Side-chain changes in a nanobody directed at Toxin PIN

The target is Toxin PIN from Bacteroidales: MRYLIDTNILLFYASDDFDSLTSDVLQILDDYENRIYVSSESVKEAIHLFQNNRIKTKKWKSARDIFSFIENDWGITIDYIQKEHLYTFAGLETVSGHNDPADRLIIAQAITEKMPLISSDHKFELYREYHLDFIYNKR

The starting nanobody, numbered sequentially rather than by an antibody scheme, is: EVQLVESGGGLVQPGRSLTLSCAASGSISSFSAMGWYRQAPGKQRELVAAIKLRSTYYADSVKGRFTISRDNAKNSIYLQMNSLRPEDTALYYCARFKNIYSPYAYWGQGTQVTVSS

Predicted starting complex, target first:
Amino acid sequence: MRYLIDTNILLFYASDDFDSLTSDVLQILDDYENRIYVSSESVKEAIHLFQNNRIKTKKWKSARDIFSFIENDWGITIDYIQKEHLYTFAGLETVSGHNDPADRLIIAQAITEKMPLISSDHKFELYREYHLDFIYNKR
Amino acid sequence: EVQLVESGGGLVQPGRSLTLSCAASGSISSFSAMGWYRQAPGKQRELVAAIKLRSTYYADSVKGRFTISRDNAKNSIYLQMNSLRPEDTALYYCARFKNIYSPYAYWGQGTQVTVSS
Repeated sequence: MRYLIDTNILLFYASDDFDSLTSDVLQILDDYENRIYVSSESVKEAIHLFQNNRIKTKKWKSARDIFSFIENDWGITIDYIQKEHLYTFAGLETVSGHNDPADRLIIAQAITEKMPLISSDHKFELYREYHLDFIYNKR
Repeated sequence: EVQLVESGGGLVQPGRSLTLSCAASGSISSFSAMGWYRQAPGKQRELVAAIKLRSTYYADSVKGRFTISRDNAKNSIYLQMNSLRPEDTALYYCARFKNIYSPYAYWGQGTQVTVSS
């Protein structure tokens, strides 16, 4: 089955922090038959965080190393933002209490592709009425 | 780049045991999928066993005889091969891969296992 992860879940990979994942999320990520995707928006955010010294990892020598780690070490496919994702994004109204453009675009991507989205952000629950299949990592 | 080096192959008699080791040149993430492929002469390479964090896979031909394990502190995976048969004779490769069906697996050099009387 295909699953989309958000930026915070990606950062748990970078820190090797499986203790921050709930048992059901860990089971999804640990199942080698599942295909795990990450938005190019989350990759952009992770690059920015690394460049501003907000990611603590000894493995990355430069921001560009993230691509090899995502695709080769962690077995995650980068799902690049396309026109159809932007079309869905343009139809999402700003929800009270959640207005982060990057998060809303990742949500639009998941809705467009009918792909369950795994996130630690409880506010993503607000998008179920827009047909988001949301898997909440309660940590 | 992390490099994979297999070891522990050899010539053994049927019914005996052998342990293969695969060492990585650097740290292996707990989320990395790793495993063992084998290729017998004149045959296609086949997936033998795989391990992610805790999930394991075994080919039907080796279930109950082979056990894959992982030691992240040593940056290594292992294949314990019990009750070896002549049909297990092959070049065994350690691999990293996205999923068990991906053509984008990364291999080491291989270690030869020969099972014969």

All structures and effects on binding described here are computed, and none has been tested by experiment.

1. The first design has glutamate in place of Ala33 in CDR1 and valine in place of Arg54 in CDR2. Predicted affinity decreases relative to the starting nanobody, which remains the reference, meaning the best design so far. Ala33 only grazes target Asp73, while Arg54 hydrogen-bonds to target Asp30 through its backbone. The variant has no reliable modelled pose, so repulsion between glutamate and Asp73 is only a possibility.

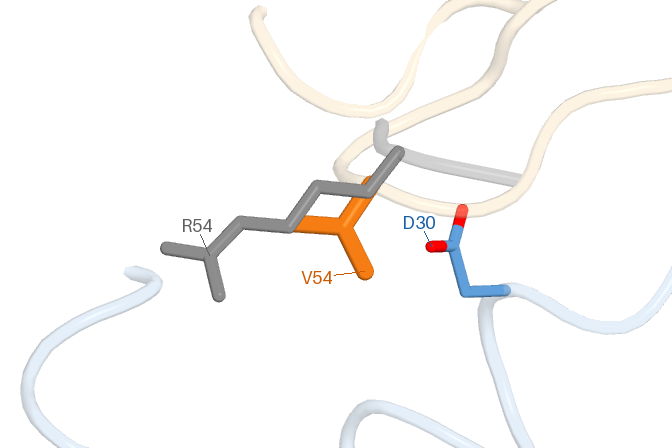
Valine in place of Arg54 near target Asp30, with the old side chain gray, the new one orange and target residues blue. Only one of the repeated predictions is pictured each time, with dashes for its possible hydrogen bonds; the discussion ignores those that don't recur across predictions.

2. With isoleucine in place of Ser29 in CDR1 and valine in place of Thr56 in CDR2, the predicted effect is negative. Ser29 hydrogen-bonds to target Asp16, whereas Thr56 scarcely reaches target Tyr32. Isoleucine has no hydroxyl to offer the aspartate, a plausible cost, although the new complex is too uncertain to confirm it.

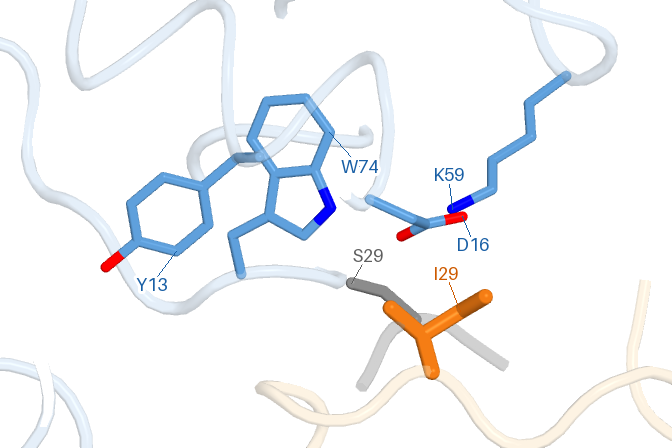
Isoleucine in place of Ser29, with target Tyr13, Asp16, Lys59 and Trp74.

3. Histidine in place of Leu53 in CDR2, together with phenylalanine in place of Ile100 in CDR3, decreases predicted affinity. In the reference, Leu53 rests against target Phe18, Leu26 and Asp30, and Ile100 against target Tyr32. Histidine may be too polar for the first patch, but no dependable pose emerges and either change could be responsible.

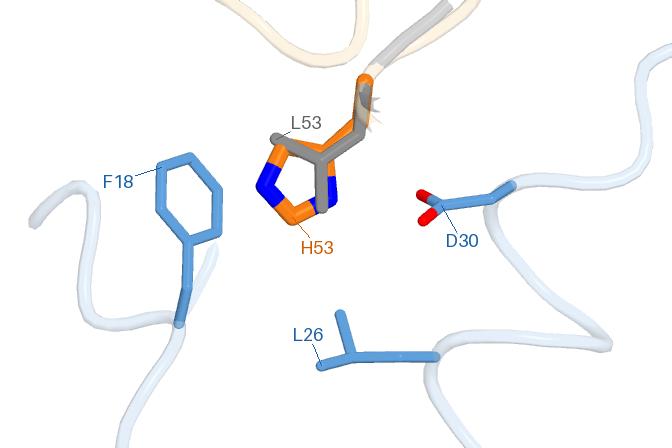
Histidine in place of Leu53, with target Phe18, Leu26 and Asp30.

4. This design has methionine in place of Ala50 and phenylalanine in place of Leu53, both in CDR2. The predicted effect is positive, and it becomes the reference. Met50 reaches target Tyr32, where alanine has no steady contact. Phe53 keeps leucine's packing partners and its backbone hydrogen bond to target Asp30. Binder Phe31 also gains contact with target Leu26, and binder Ile100 forms a backbone-to-backbone hydrogen bond with Tyr32. Fuller nonpolar packing probably helps, though the credit belongs to the pair.

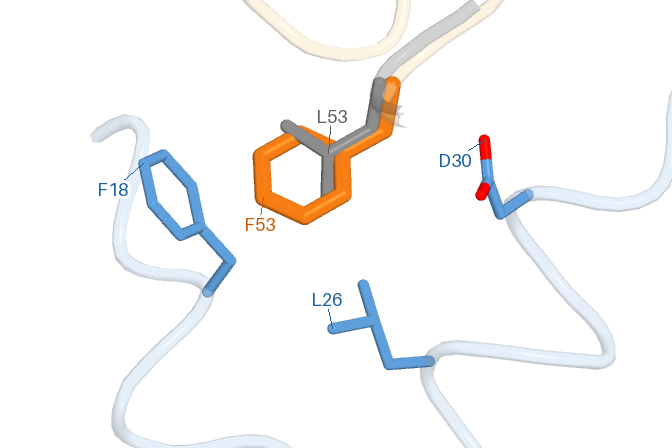
Phenylalanine in place of Leu53, with target Phe18, Leu26 and Asp30.

5. When CDR1 carries glutamate in place of Ser27 and asparagine in place of Ser32, predicted affinity decreases. Glu27, like serine, only brushes target Lys59. Asn32 retains the hydrogen bond to the backbone of target Asp73, packs against that residue and adds a bond to the backbone of target Asn72. These local gains do not explain the result, although binder Ile100 loses its bond to target Tyr32.

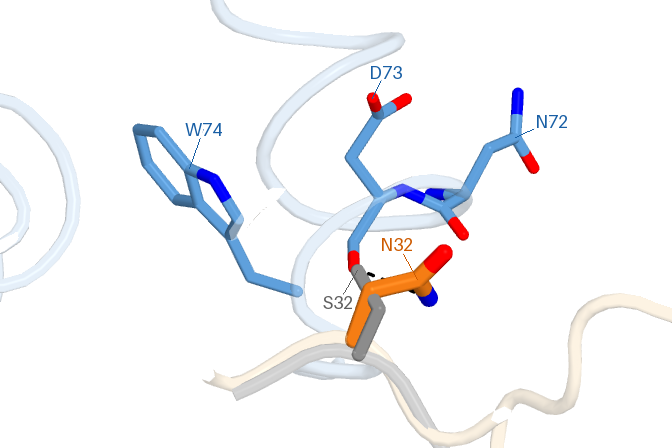
Asparagine in place of Ser32, with target Asn72, Asp73 and Trp74.

6. Threonine in place of Phe53 and tyrosine in place of Ser55, both in CDR2, have a strongly negative predicted effect. Both original residues pack against target Asp30 and bond to it through their backbones. Threonine would cover less of target Phe18 and Leu26, and tyrosine might crowd the loop, but there is no trustworthy pose to check either inference.

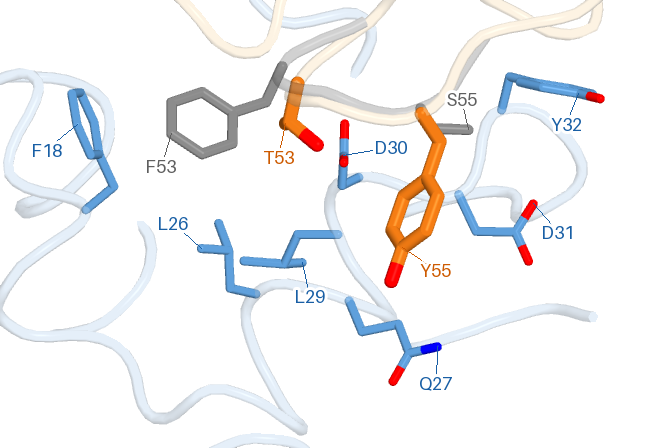
Tyrosine in place of Ser55 and threonine in place of Phe53, laid onto the earlier pose near target Phe18, Leu26, Asp30 and Tyr32.

7. Valine in place of Arg54, now alone, leaves predicted affinity essentially unchanged, and the reference stands. The bond to target Asp30 survives, as expected of a backbone contact, although binder Phe31 loses target Leu26 and binder Ile100 loses its bond to target Tyr32. This tolerance suggests that Glu33 is the liability in the first design.

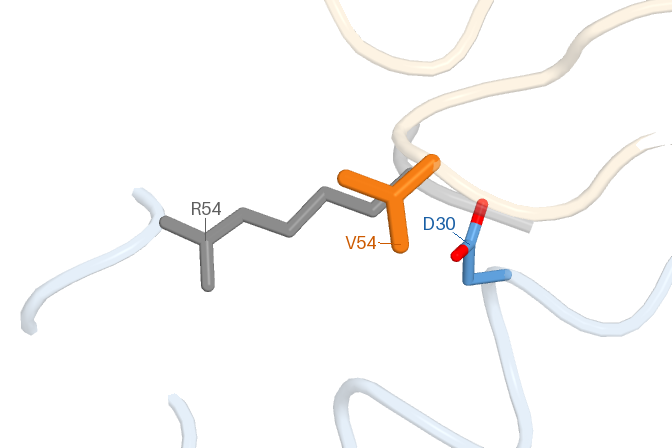
Valine in place of Arg54, with target Asp30.

8. The next design combines methionine in place of Tyr57 in CDR2 with glutamate in place of Lys98 in CDR3. Predicted affinity decreases. Met57 still lies against target Tyr32, position 98 shifts from target Gly75 to Asn72, and the backbone bond of binder Ile100 disappears. A carboxylate may be unwelcome near target Glu71 and Asp73, though losing the aromatic ring could also matter.

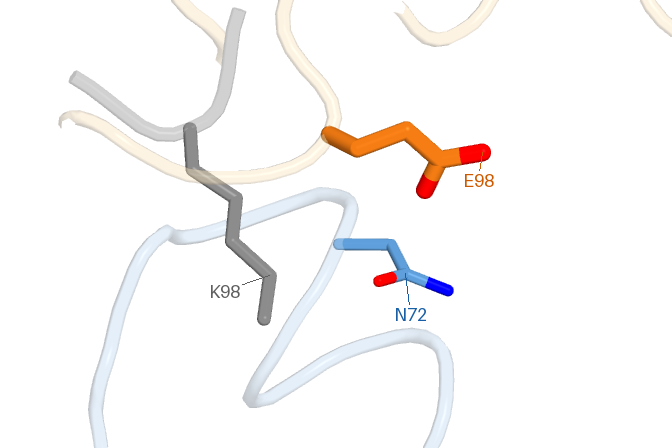
Glutamate in place of Lys98 beside target Asn72, with the old binder laid onto the new pose.

9. With tryptophan in place of Ser32 in CDR1 and phenylalanine in place of Tyr106 in CDR3, predicted affinity decreases sharply. Ser32 bonds to the backbone of target Asp73, while Tyr106 hardly meets target Asn72. A bulky indole in a serine's space seems the likelier problem, but the variant cannot be placed with confidence.

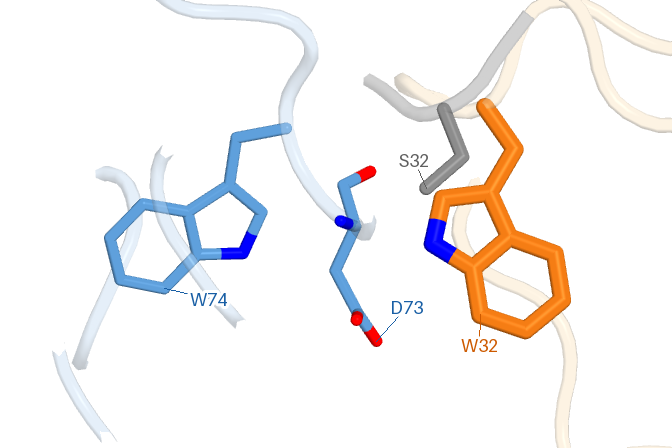
Tryptophan in place of Ser32, with target Asp73 and Trp74.

10. Phenylalanine in place of Ser30 in CDR1 accompanies serine in place of Arg96 in CDR3, and the predicted effect is strongly negative. Ser30 hydrogen-bonds to target Asp16. Arg96 forms a salt bridge with target Asp73 and bonds to the backbone there and at Asn72. The new pose is uncertain, but removing partners for two target aspartates at once is a plausible cause.

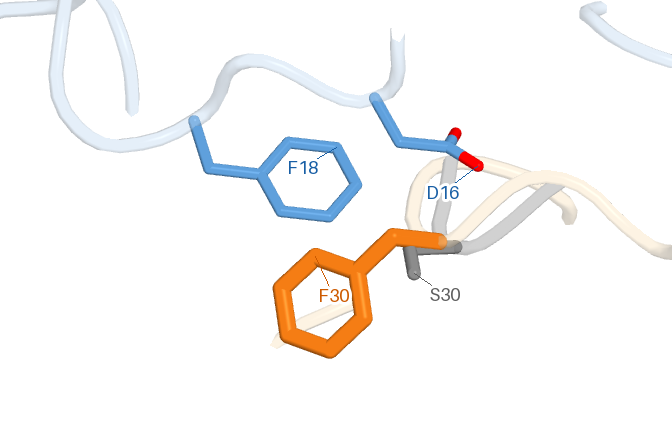
Phenylalanine in place of Ser30, with target Asp16 and Phe18.

11. For arginine in place of Ser29 in CDR1 and valine in place of Met50 in CDR2, the predicted effect is negative. Arg29 exchanges a hydrogen bond to target Asp16 for a salt bridge, but brings its positive charge close to target Lys59. The shorter Val50 loses target Tyr32. Repulsion, lost packing or both may outweigh the bridge.

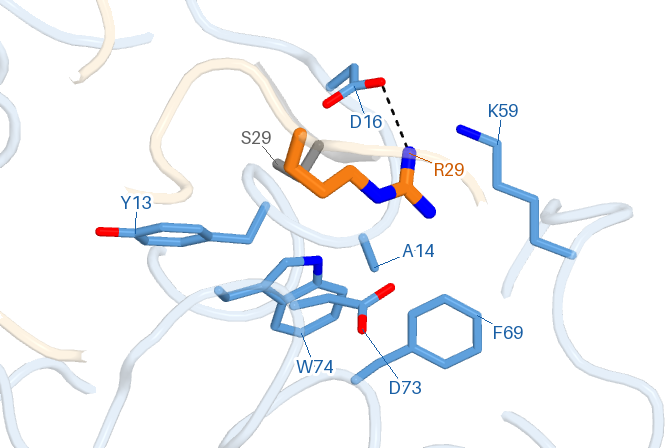
Arginine in place of Ser29, with target residues including Asp16, Lys59 and Trp74.

12. Valine in place of Arg54 in CDR2 returns alongside arginine in place of Lys98 in CDR3. Predicted affinity increases, and both changes enter the reference. Whereas lysine lies against target Gly75, Arg98 packs against target Asn72 and hydrogen-bonds to it. Val54 keeps the backbone bond to target Asp30, while binder Ile100 loses its bond to target Tyr32. Since valine alone is neutral, the gain most likely comes from arginine, whose guanidinium group offers more reach and more hydrogen-bond donors.

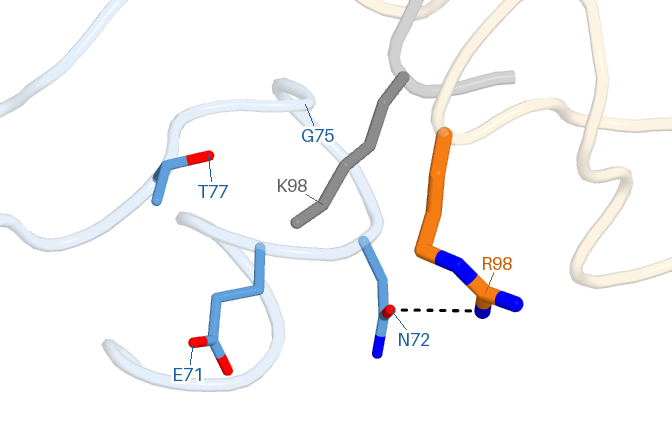
Arginine in place of Lys98, with target Glu71, Asn72, Gly75 and Thr77.

13. Isoleucine in place of Phe31 in CDR1 and histidine in place of Tyr106 in CDR3 have a positive predicted effect, and both are carried forward. Ile31 retains target Tyr13 and Phe18 but trades Leu21 for Leu29, and binder Ser30 loses contact with Phe18. Position 106 has no steady target contact before or after. A better fit of the branched side chain is therefore the simpler explanation, though it is not isolated.

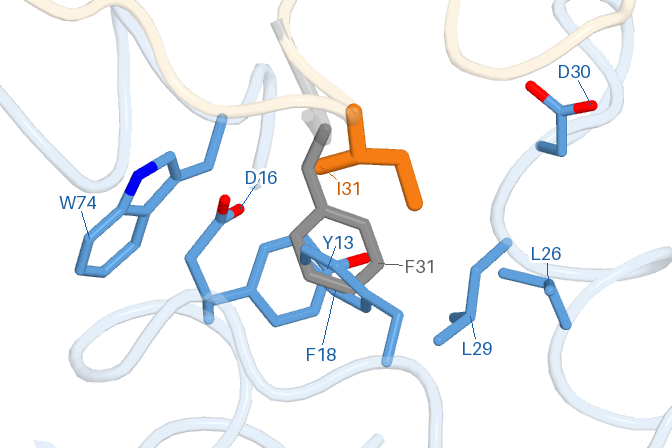
Isoleucine in place of Phe31, with target residues including Tyr13, Phe18 and Leu29.

14. A single CDR1 change, lysine in place of Ala33, greatly decreases predicted affinity. Alanine's marginal contact with target Asp73 might suggest an opening for a salt bridge, yet no convincing complex results. Together with the first design, this hints that the position tolerates neither charge.

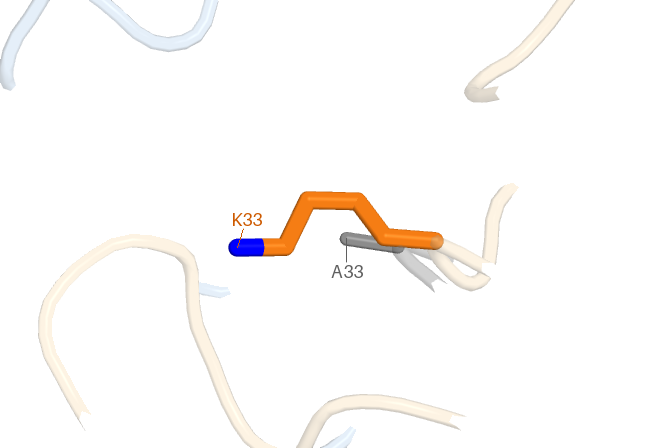
Lysine in place of Ala33, with no target residue close enough to be drawn.

15. With leucine in place of Ala33, predicted affinity increases, giving a new reference. Leu33 reaches target Tyr32, and a preference for nonpolar packing against that ring would fit all three replacements tried here. Nearby, binder Ser27 gains contact with target Lys59, the backbone of binder Ser29 bonds to target Asp73, and binder Ser32 trades its bond to Asp73 for packing. Binder Tyr104 loses contact with target Asn72.

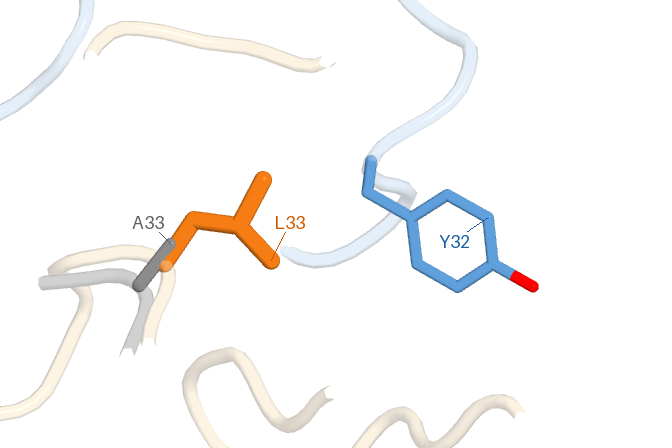
Leucine in place of Ala33, with target Tyr32.

16. In CDR2, leucine in place of Phe53 and lysine in place of Val54 have a roughly neutral predicted effect and are not retained. Leu53 keeps target Leu26 but no longer packs against Phe18 or Asp30. Both positions preserve their backbone bonds to Asp30, and binder Ser55 gains hydrogen bonds to that residue, perhaps offsetting the lost packing.

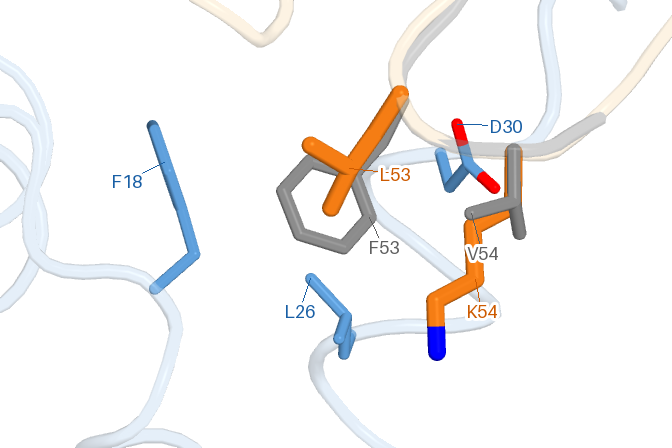
Leucine in place of Phe53 and lysine in place of Val54, with target Phe18, Leu26 and Asp30.

17. Phenylalanine in place of Ile31 and leucine in place of Phe53 restore two starting residues in CDR1 and CDR2. Predicted affinity decreases. Phe31 adds target Leu26 to its partners, while Leu53 loses target Phe18. Binder Ser30 regains Phe18, but binder Ser29 loses its bond to target Asp16. Because the preceding design tolerates Leu53, suspicion falls on Phe31 or the combination.

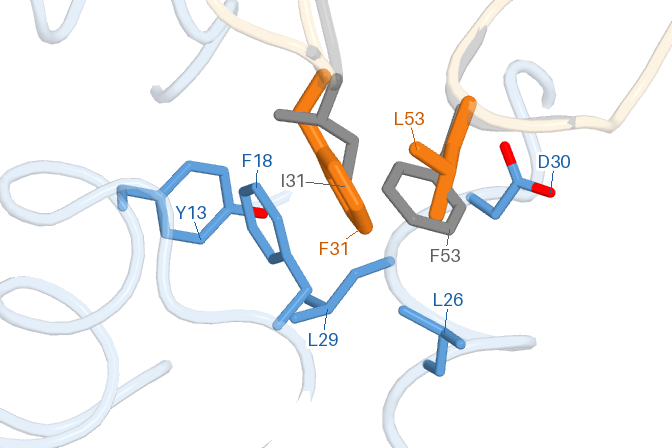
Phenylalanine in place of Ile31 and leucine in place of Phe53, with target Tyr13, Phe18, Leu26, Leu29 and Asp30.

18. Threonine in place of Val54 in CDR2 leaves predicted affinity about the same and is not adopted. Its hydroxyl supplements the backbone bond to target Asp30, and binder Ser55 also gains bonds to that residue. Such additions may do little more than repay the cost of displacing water.

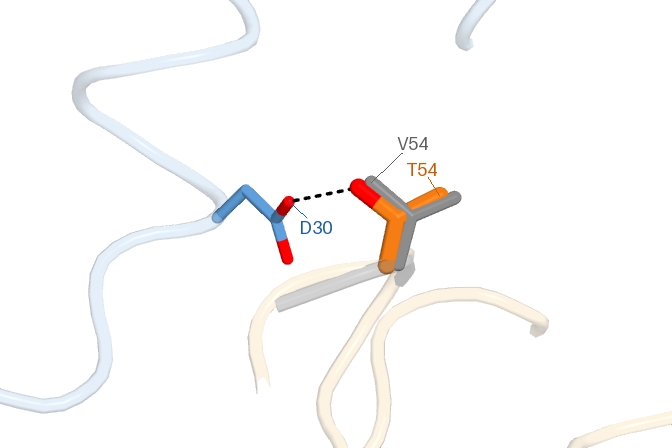
Threonine in place of Val54, with target Asp30.

The best design overall is design 15: EVQLVESGGGLVQPGRSLTLSCAASGSISSISLMGWYRQAPGKQRELVAMIKFVSTYYADSVKGRFTISRDNAKNSIYLQMNSLRPEDTALYYCARFRNIYSPYAHWGQGTQVTVSS

It differs from the start by Ile31, Leu33, Met50, Phe53, Val54, Arg98 and His106. Its predicted affinity is far higher, and its interface is modelled with confidence.

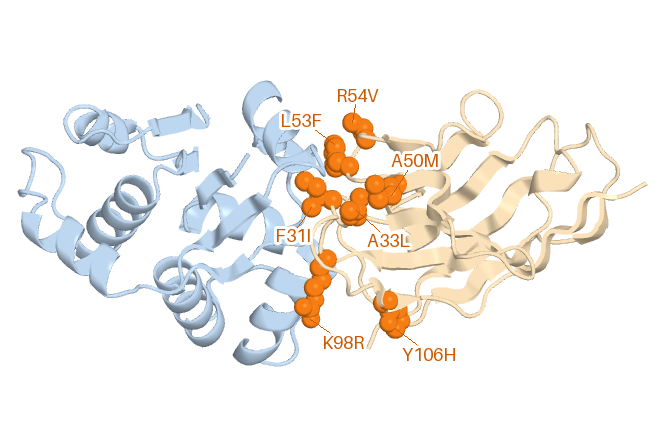
The final complex, with the target pale blue, the binder pale orange and side chains that differ from the start as orange spheres.

The predictions favor a binder that covers two nonpolar areas of the target. Binder Ile31 and Phe53 share the patch formed by target Tyr13, Phe18, Leu26 and Leu29, while binder Leu33, Met50, Tyr57 and Ile100 gather around target Tyr32. Polar contacts complete the interface: binder Ser29 and Ser30 bond to target Asp16, the CDR2 backbone at positions 53 to 55 holds target Asp30, and binder Arg96 and Arg98 engage target Asp73 and Asn72. Binder position 54 accepts varied side chains, and extra hydrogen bonds there bring no predicted gain.

The predictions disfavor charge at binder position 33, most clearly lysine. Less certainly, because the evidence comes from paired changes, they also argue against bulky replacements for the binder's serines at 29, 30, 32 and 55, a short side chain at 50, a polar one at 53, an acid at 98 and the removal of Arg96.